Side-chain substitutions in a minibinder against a DUF4145 domain-containing protein

Target sequence: MEDPDFADIVTLICKEDPRFDRKAYDFVRLGLDHAVKELRNKDAARAEKSRHVSGAELLDGLRVYALDQFGPLTHTVLKAWGVTRCTHFGDIVFNLIEYNVFSKTESDQREDFSDIYDFETAFVKPFQPTKRSRPPGTSPSTEVLGAA

Starting binder sequence: RLLRVLKKMKKELEKMIKKAKDPEEKRRLKRIKKRVEEFIKVLEKGNASKAVLEKHYKNVAEATWAAADVITDPERMDLLVELFVDFNAAARRQ

Backbone model:
């Protein structure tokens, strides 16, 4: 992060809401930006224009981004930051909206960030032992959570 | 700057290795340190390709994940997590 205004804003947010580590704010900002860009690329490839990105789509994007960034450590990292459920992602998003980091038109209502997935299922279960041992540090597929 | 973050990570790993009581934890922390030292050398040369830099990133990440599998002390786990988060943030920026 090279934006000193963002670092100062996060310092103020953490003073008012000490639940979440400052690094969680940087993660959510980058993760949502990545998730929105991926959704727009899909829409463009399908010749779809301008649609509303739901809170559920943003939460799923954050799930994927987190696993990509941290692999088997994802749950541990998020827990260290105080983030243990989807509503915490929502709280972080709305703190950023309150301080004008995110536009209100880019985010829905706070209720849209409900617990659509359980953190243990999303971040712990994919790395639990199966019949095959895994190489240390290898991220398993996230497809266990959904069928194609 | 990634180089500075890696040098700090190395120094903190040395402290963790010295204090580690579990031989398996100590061995895995030494593995992280080795991967960090290799990455530092590549960065100091200044001419590595993107593919080489990505390989070294993965080497450090995988060694870190492996060490986390055996750490049971919450404070030591918190320290390892903080080192990894700082490393990952620096590596992902540039």
């Amino acid at each position: 992060m090279e934006d000193p205004d963002f670092a100062d804003i996060v310092t103020l947010i953490c003073k008012e809401d000490p639940r979440f580590d400052r690094k969680a704010y940087d993660f959510v900002r980058l993760g949502l930006d990545h998730a929105v860009k991926e959704l727009r690329n899909k829409d463009a490839a399908r010749a779809e224009k301008s649609r509303h990105v739901s809170g559920a789509e943003l939460l799923d994007g954050l799930r994927v981004y987190a696993l990509d960034q941290f692999g088997p450590l994802t749950h541990t990292v998020l827990k260290a930051w105080g983030v243990t459920r989807c509503t915490h992602f929502g709280d972080i998003v709305f703190n950023l909206i309150e301080y004008n980091v995110f536009s209100k038109t880019e985010s829905d209502q706070r209720e849209d960030f409900s617990d659509i997935y359980d953190f243990e299922t999303a971040f712990v279960k994919p790395f639990q032992p199966t019949k095959r041992s895994r190489p240390p540090g290898t991220s398993p597929s996230t497809e266990v959570l959904g069928a194609a | 700057r990634l180089l500075r973050v890696l040098k700090k990570m190395k120094k903190e790993l040395e402290k963790m290795i010295k204090k580690a009581k579990d031989p398996e934890e100590k061995r895995r922390l030494k593995r992280i340190k080795k991967r960090v030292e290799e990455f530092i050398k590549v960065l100091e040369k200044g001419n590595a390709s993107k593919a080489v830099l990505e390989k070294h990133y993965k080497n450090v990440a995988e060694a870190t994940w492996a060490a986390a599998d055996v750490i049971t002390d919450p404070e030591r786990m918190d320290l390892l997590v903080e080192l990894f988060v700082d490393f990952n943030a620096a590596a992902r920026r540039q």

All structures and binding effects described here were computed, and none was measured.

1. Predicted affinity (p.Val81Tyr): a decline from the starting design, which remained the baseline. The substitution put a large aromatic side chain in place of a small branched one in binder helix 4. Neither design could be placed reliably on the target, so no contact explained the decline.

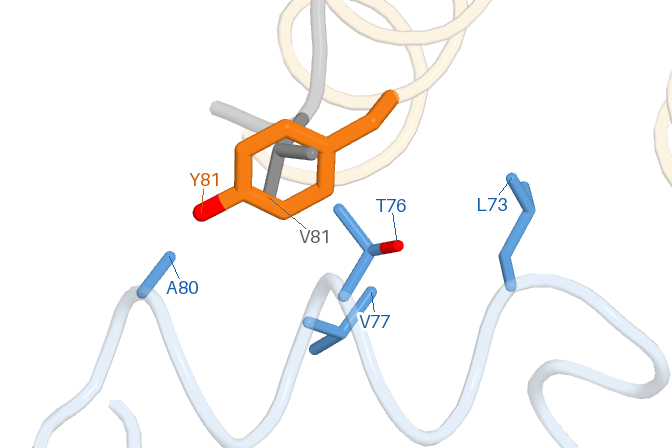
Binder p.Val81Tyr is shown with target Leu73, Thr76, Val77 and Ala80, with the old side chain in gray, the new one in orange and target residues in blue. Each close-up shows one of several predicted models, with close polar atoms joined by dashes; the description keeps to bonds found in a majority of the models.

2. The model's output for p.Phe84Arg was impaired binding to the target. An aromatic ring in helix 4 gave way to a flexible, positively charged side chain. The binding geometry was uncertain both before and after, leaving the cause open, and Phe84 was kept.

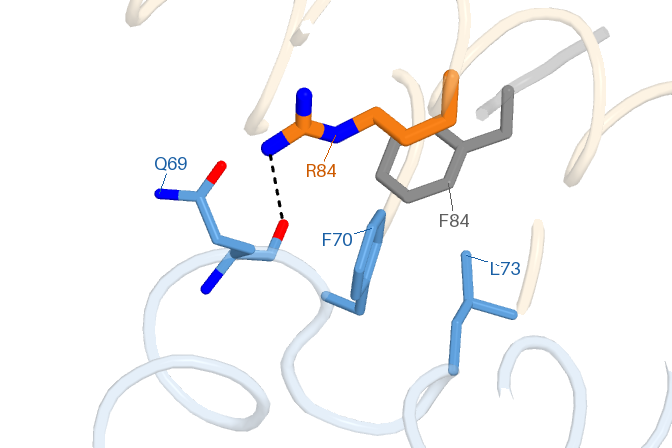
Binder p.Phe84Arg is shown with target Gln69, Phe70 and Leu73.

3. With p.Arg1Ser + p.Arg92Gly present, the binder's hold on the target was predicted to tighten, and this variant became the baseline. The binder now had a credible placement, although neither Ser1, in the terminal loop, nor Gly92, in helix 4, touched the target consistently. Removing bulk or positive charge may have helped, but neither substitution could be credited alone.

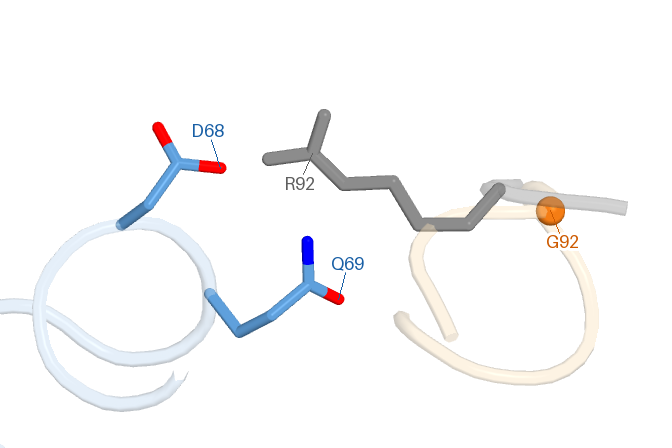
Binder p.Arg92Gly is shown with target Asp68 and Gln69.

4. Predicted affinity (p.Val81Met): a steep decline from the baseline. Binder Val81 had rested against target Thr76 and Val77, whereas the methionine variant had no dependable placement. Since tyrosine had also fared worse than valine, the position may have had little room for a larger side chain. Val81 stayed.

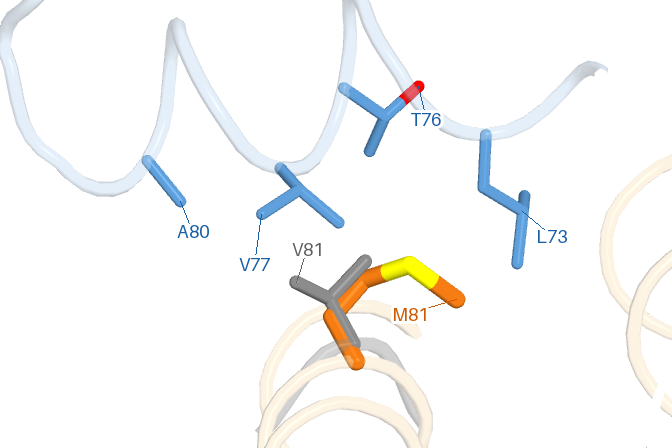
Binder p.Val81Met is shown with target Leu73, Thr76, Val77 and Ala80.

5. For p.Asp69Thr, the model reported impaired binding. Binder Asp69, in helix 3, had no consistent partner on the target, yet replacing it with neutral, branched threonine left the arrangement of the complex uncertain. The contacts did not explain this result, and the aspartate was retained.

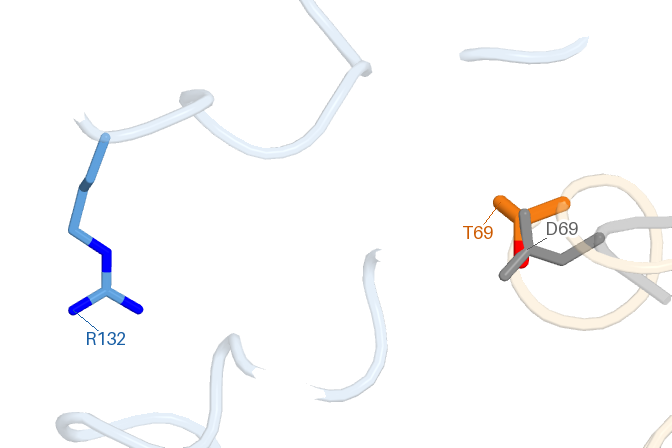
Binder p.Asp69Thr is shown with target Arg132.

6. Provided p.Ala89Leu was present, the binder's hold was expected to tighten greatly, and the substitution joined the baseline. Ala89 in helix 4 had made no lasting contact, but leucine reached target Lys23, Asp26 and Phe27. Its longer nonpolar side chain plausibly covered the aromatic ring and the carbon portions of the two charged residues. The binder also shifted, bringing its Trp65 against target Gly71, its Asn88 against target Gln69 and its Arg93 against target Glu2. In exchange, binder Met77 left target Thr76, and binder Val81 left target Thr76 and Val77. The gain may therefore have reflected the new seating as well as the leucine's own contacts.

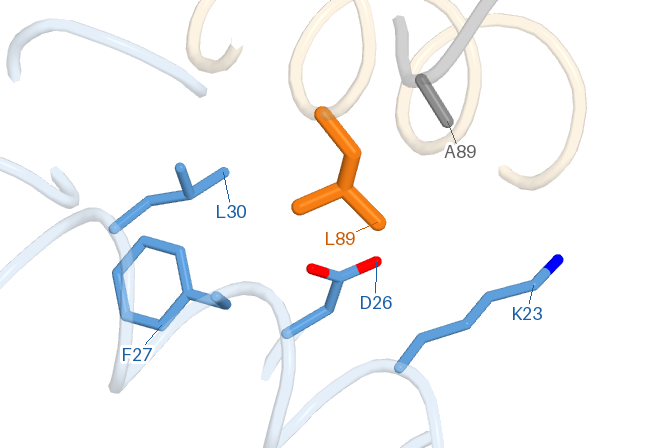
Binder p.Ala89Leu is shown with target Lys23, Asp26, Phe27 and Leu30.

7. Predicted affinity (p.Phe84Asp + p.Asn88Leu): a large decline from the baseline, so neither helix 4 substitution was kept. Binder Phe84 had lain against target Phe70 and Leu73, while aspartate reached only Phe70. Leu88 preserved the asparagine's contacts with target Gln69 and Phe70, and binder Val85 gained one with Phe70. Placing a charge against a hydrophobic patch was a likely cost, though the pair did not isolate it.

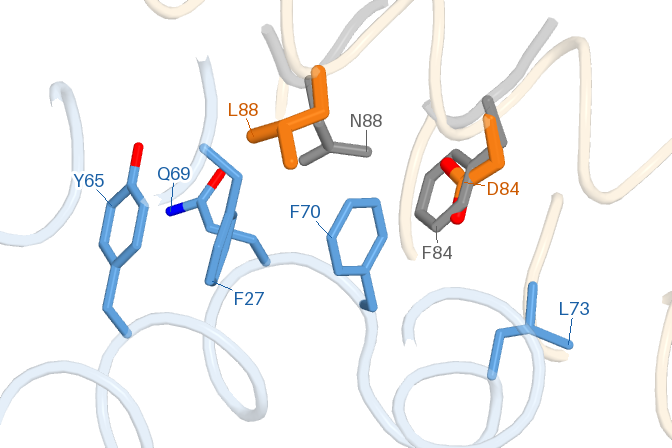
Binder p.Phe84Asp + p.Asn88Leu is shown with target Phe27, Tyr65, Gln69, Phe70 and Leu73.

8. The model's output for p.Glu82Arg was severely impaired binding. Binder Glu82, in helix 4, had only grazed target Lys23, and arginine found no regular partner. So faint a contact hardly accounted for the loss, although reversing the charge near a lysine could have turned longer-range attraction into repulsion. Glu82 was kept.

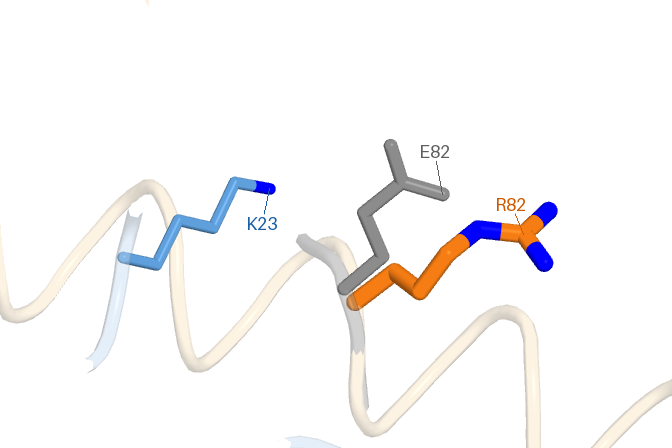
Binder p.Glu82Arg is shown with target Lys23.

9. With p.Leu89Val in place, the binder's hold was predicted to loosen sharply. Leucine had spanned target Lys23, Asp26 and Phe27, but with valine no reliable binding geometry emerged. Both alanine and valine thus fell well short of leucine, suggesting that this helix 4 position needed reach as well as nonpolar character. Leu89 remained.

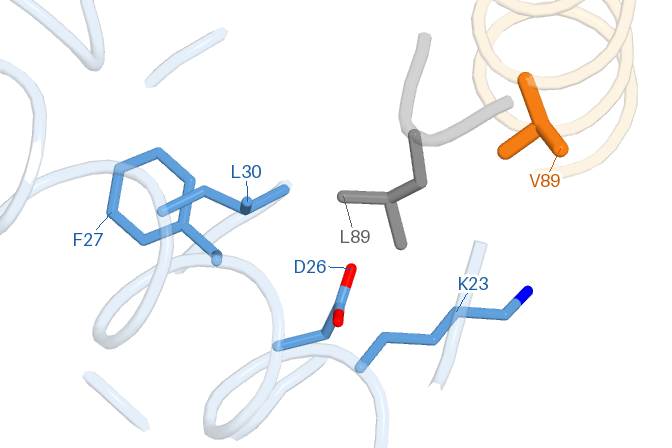
Binder p.Leu89Val is shown with target Lys23, Asp26, Phe27 and Leu30.

10. Predicted affinity (p.Trp65Lys + p.Glu82Asp): a decline from the baseline. Binder Trp65, in helix 3, had hydrogen-bonded to the backbone of target Phe70 and covered Phe70, Gly71, Pro72 and Leu73. Lysine, lacking the broad indole ring, met only Pro72. In helix 4, the shorter Asp82 kept the negative charge but lost the glancing contact with target Lys23. Either loss could have contributed, and both substitutions were dropped.

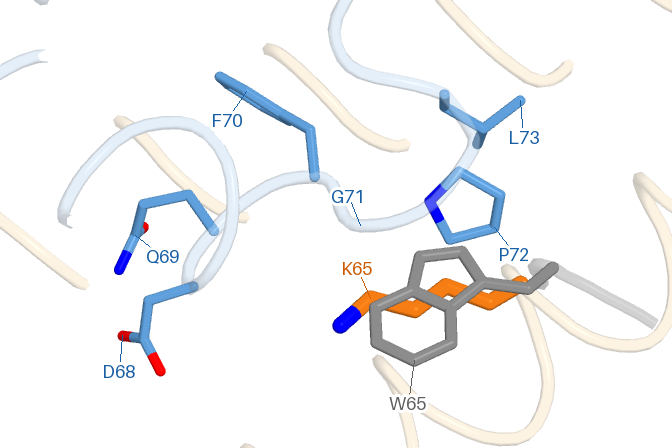
Binder p.Trp65Lys is shown with target Asp68, Gln69, Phe70, Gly71, Pro72 and Leu73.

11. Given p.Gly92Ser + p.Arg93Pro, the modelled hold on the target loosened greatly, and the baseline stood. Near the end of helix 4, Gly92 had only brushed target Leu30 and Tyr65, and serine added a hydrogen bond to that tyrosine. Binder Arg93, however, had touched target Met1, Glu2 and Leu30 and formed salt bridges with Glu2 and Asp26. Proline kept none of these, and binder Leu89 also lost target Phe27. These losses, perhaps with distortion of the helix by proline, seemed to outweigh the new bond, although the two substitutions were not tested separately.

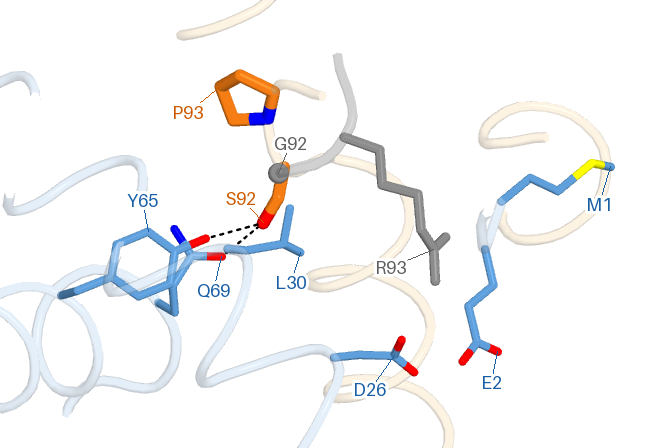
Binder p.Gly92Ser + p.Arg93Pro is shown with target Met1, Glu2, Asp26, Leu30 and Tyr65.

12. For p.Phe84Tyr, the model returned impaired binding. Tyrosine maintained the ring's contacts with target Phe70 and Leu73 and added a hydrogen bond to the backbone of target Gln69. That bond may not have repaid the cost of taking a hydroxyl group out of water. Phe84 was kept, consistent with the poorer results of the other variants carrying a polar group there.

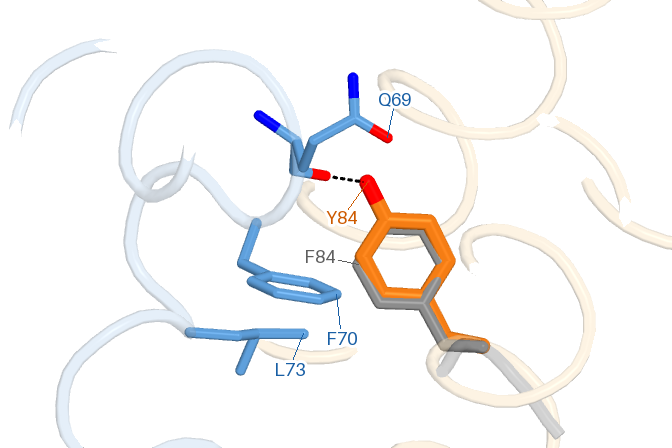
Binder p.Phe84Tyr is shown with target Gln69, Phe70 and Leu73.

13. Predicted affinity (p.Asp86Ala): a steep decline from the baseline. Binder Asp86, in helix 4, had formed a salt bridge with target Lys23. Alanine removed the carboxylate, and the binder could no longer be positioned with confidence. The charge pair probably helped to locate the helix on the target, and Asp86 stayed.

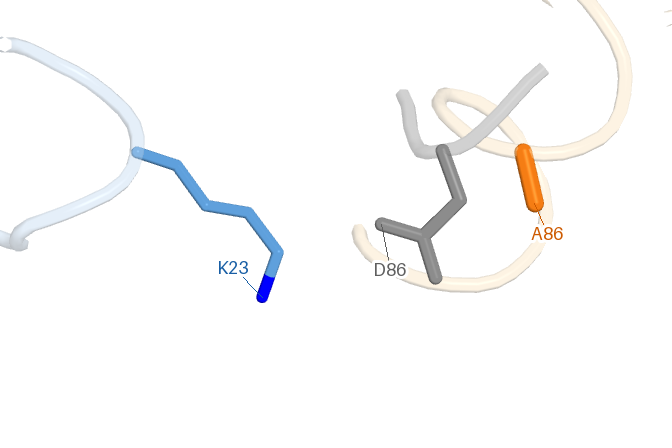
Binder p.Asp86Ala is shown with target Lys23.

14. With p.Ala68Lys present, the binder's hold was expected to loosen. Binder Ala68, in helix 3, had sat against target Leu73. Lysine touched both Pro72 and Leu73, but binder Trp65 lost its own contact with Leu73. The long, charged side chain may have crowded a neighbor better suited to this nonpolar surface. Alanine was retained.

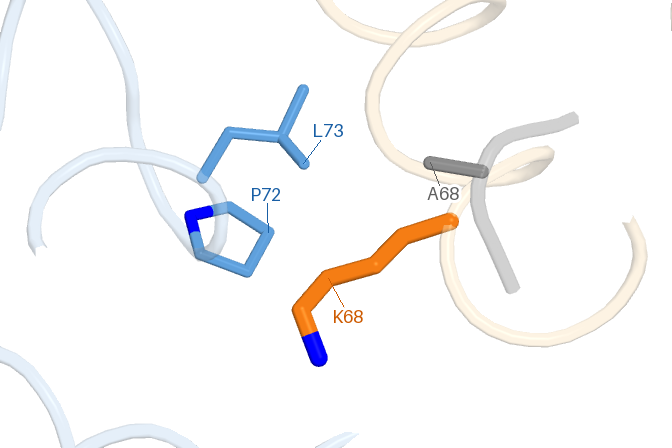
Binder p.Ala68Lys is shown with target Pro72 and Leu73.

15. The model's output for p.Val85Pro was greatly impaired binding. Binder Val85 had nestled against target Val77 and Trp81, whereas proline made no persistent contact. The binder moved, and its Asn88 separated from target Gln69. Proline lacks the backbone amide hydrogen used in helical hydrogen bonding, so it may have disturbed helix 4 besides removing hydrophobic contacts. Val85 was kept.

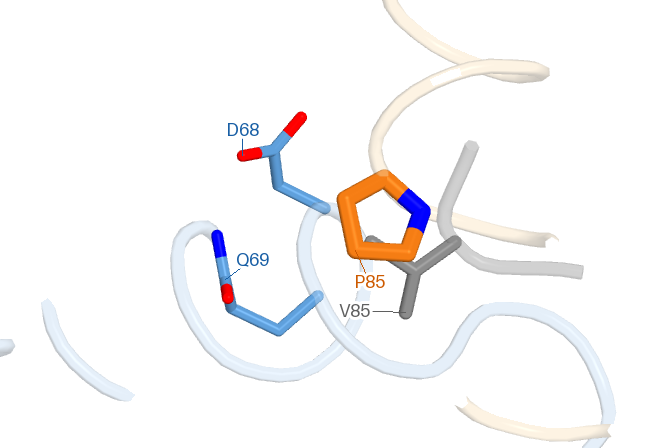
Binder p.Val85Pro is shown with target Asp68 and Gln69, with the old binder superimposed on the new placement.

16. Predicted affinity (p.Trp65Val + p.Asn88Thr): a large decline, which left the baseline unchanged. Valine in helix 3 still met target Pro72 and Leu73, but lost the tryptophan's contacts with Phe70 and Gly71 and its hydrogen bond to the target backbone. Threonine in helix 4 touched target Gln69 and Phe70, as asparagine had, and the binder shifted overall. Reduced coverage of the target loop was a plausible cause, though a cost from Thr88 could not be excluded.

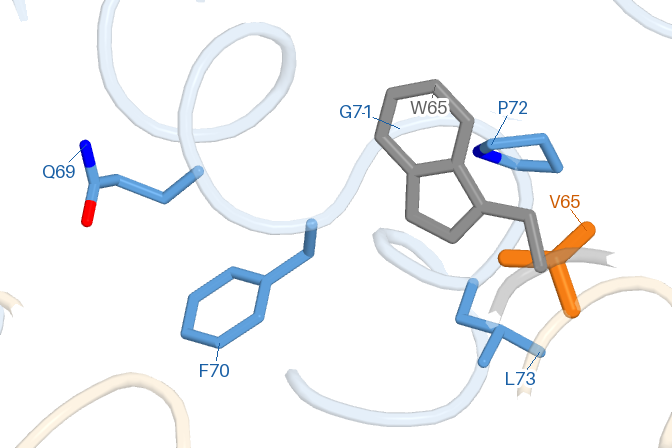
Binder p.Trp65Val is shown with target Gln69, Phe70, Gly71, Pro72 and Leu73.

17. Given p.Gly92Ala, the binder's hold was predicted to loosen. Where glycine had skimmed target Leu30 and Tyr65, alanine pressed against Leu30. However, binder Asn88 lost target Gln69, and binder Leu89 lost target Phe27. Alanine usually suits a helix better than glycine, but here even a methyl group may have hindered the close approach of helix 4. Gly92 remained.

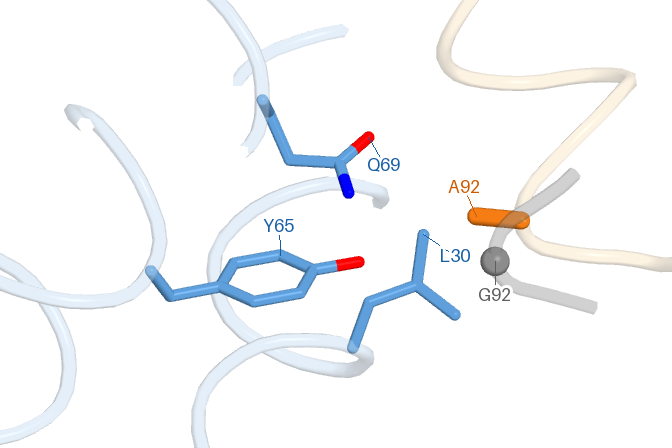
Binder p.Gly92Ala is shown with target Leu30, Tyr65 and Gln69.

18. For p.Tyr57Arg, the model reported improved binding, and the substitution was carried forward. Tyr57, in binder helix 3, had not engaged the target consistently. Arginine formed both a salt bridge with target Asp68 and a hydrogen bond to its backbone, so its length and positive charge appeared to suit this site. Binder Ser1 also gained a backbone hydrogen bond to target Glu2. Binder Glu54 came close to the similarly charged Asp68, but any repulsion was apparently outweighed.

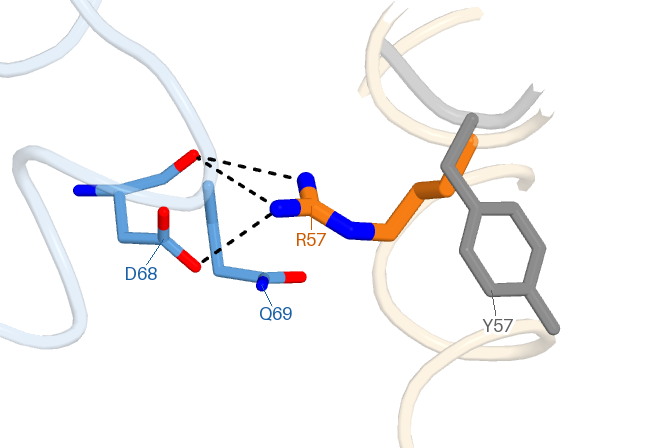
Binder p.Tyr57Arg is shown with target Asp68 and Gln69.

The best design overall was variant 18, carrying p.Arg1Ser + p.Tyr57Arg + p.Ala89Leu + p.Arg92Gly. Its predicted binding was far better than that of the starting design, and its interface was modelled with confidence.

Final binder sequence: SLLRVLKKMKKELEKMIKKAKDPEEKRRLKRIKKRVEEFIKVLEKGNASKAVLEKHRKNVAEATWAAADVITDPERMDLLVELFVDFNLAAGRQ

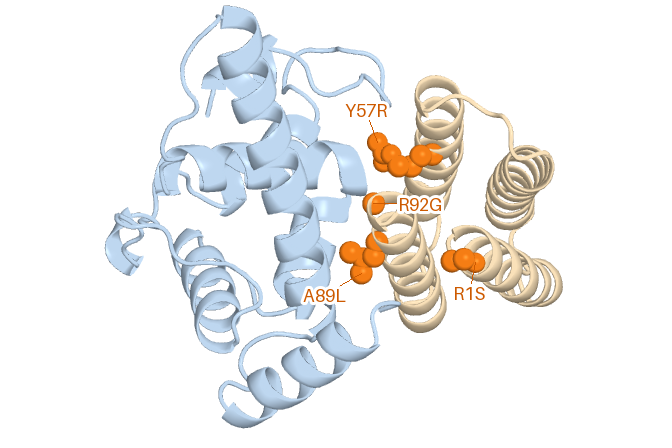
The whole final complex is shown with the target in pale blue, the binder in pale orange and the side chains that differ from the start as orange spheres.

Against this target, the predictions favored nonpolar contacts from two binder helices, bordered by complementary charges. On helix 4, this meant a leucine at position 89 long enough to reach target Phe27, a phenylalanine at 84 against target Phe70 and Leu73, and a valine at 85 against target Val77 and Trp81. On helix 3, the broad ring of Trp65 covered target Phe70 through Leu73, with small Ala68 beside it. Salt bridges joined binder Arg57 to target Asp68, binder Asp86 to target Lys23, and binder Arg93 to target Asp26. Binder Asn88 hydrogen-bonded to the backbone of target Gln69, while glutamate was preferred at binder position 82 and glycine at 92. The case for Trp65, Asn88 and Arg93 was less direct, since each was replaced only as part of a pair.

The predictions disfavored added bulk at binder positions 68, 81 and 92, shorter side chains at 89, polar groups at 84, a positive charge at 82, loss of the aspartate at 69 or 86, and proline in helix 4. They also argued against accepting an extra contact or hydrogen bond at the expense of the packing around it.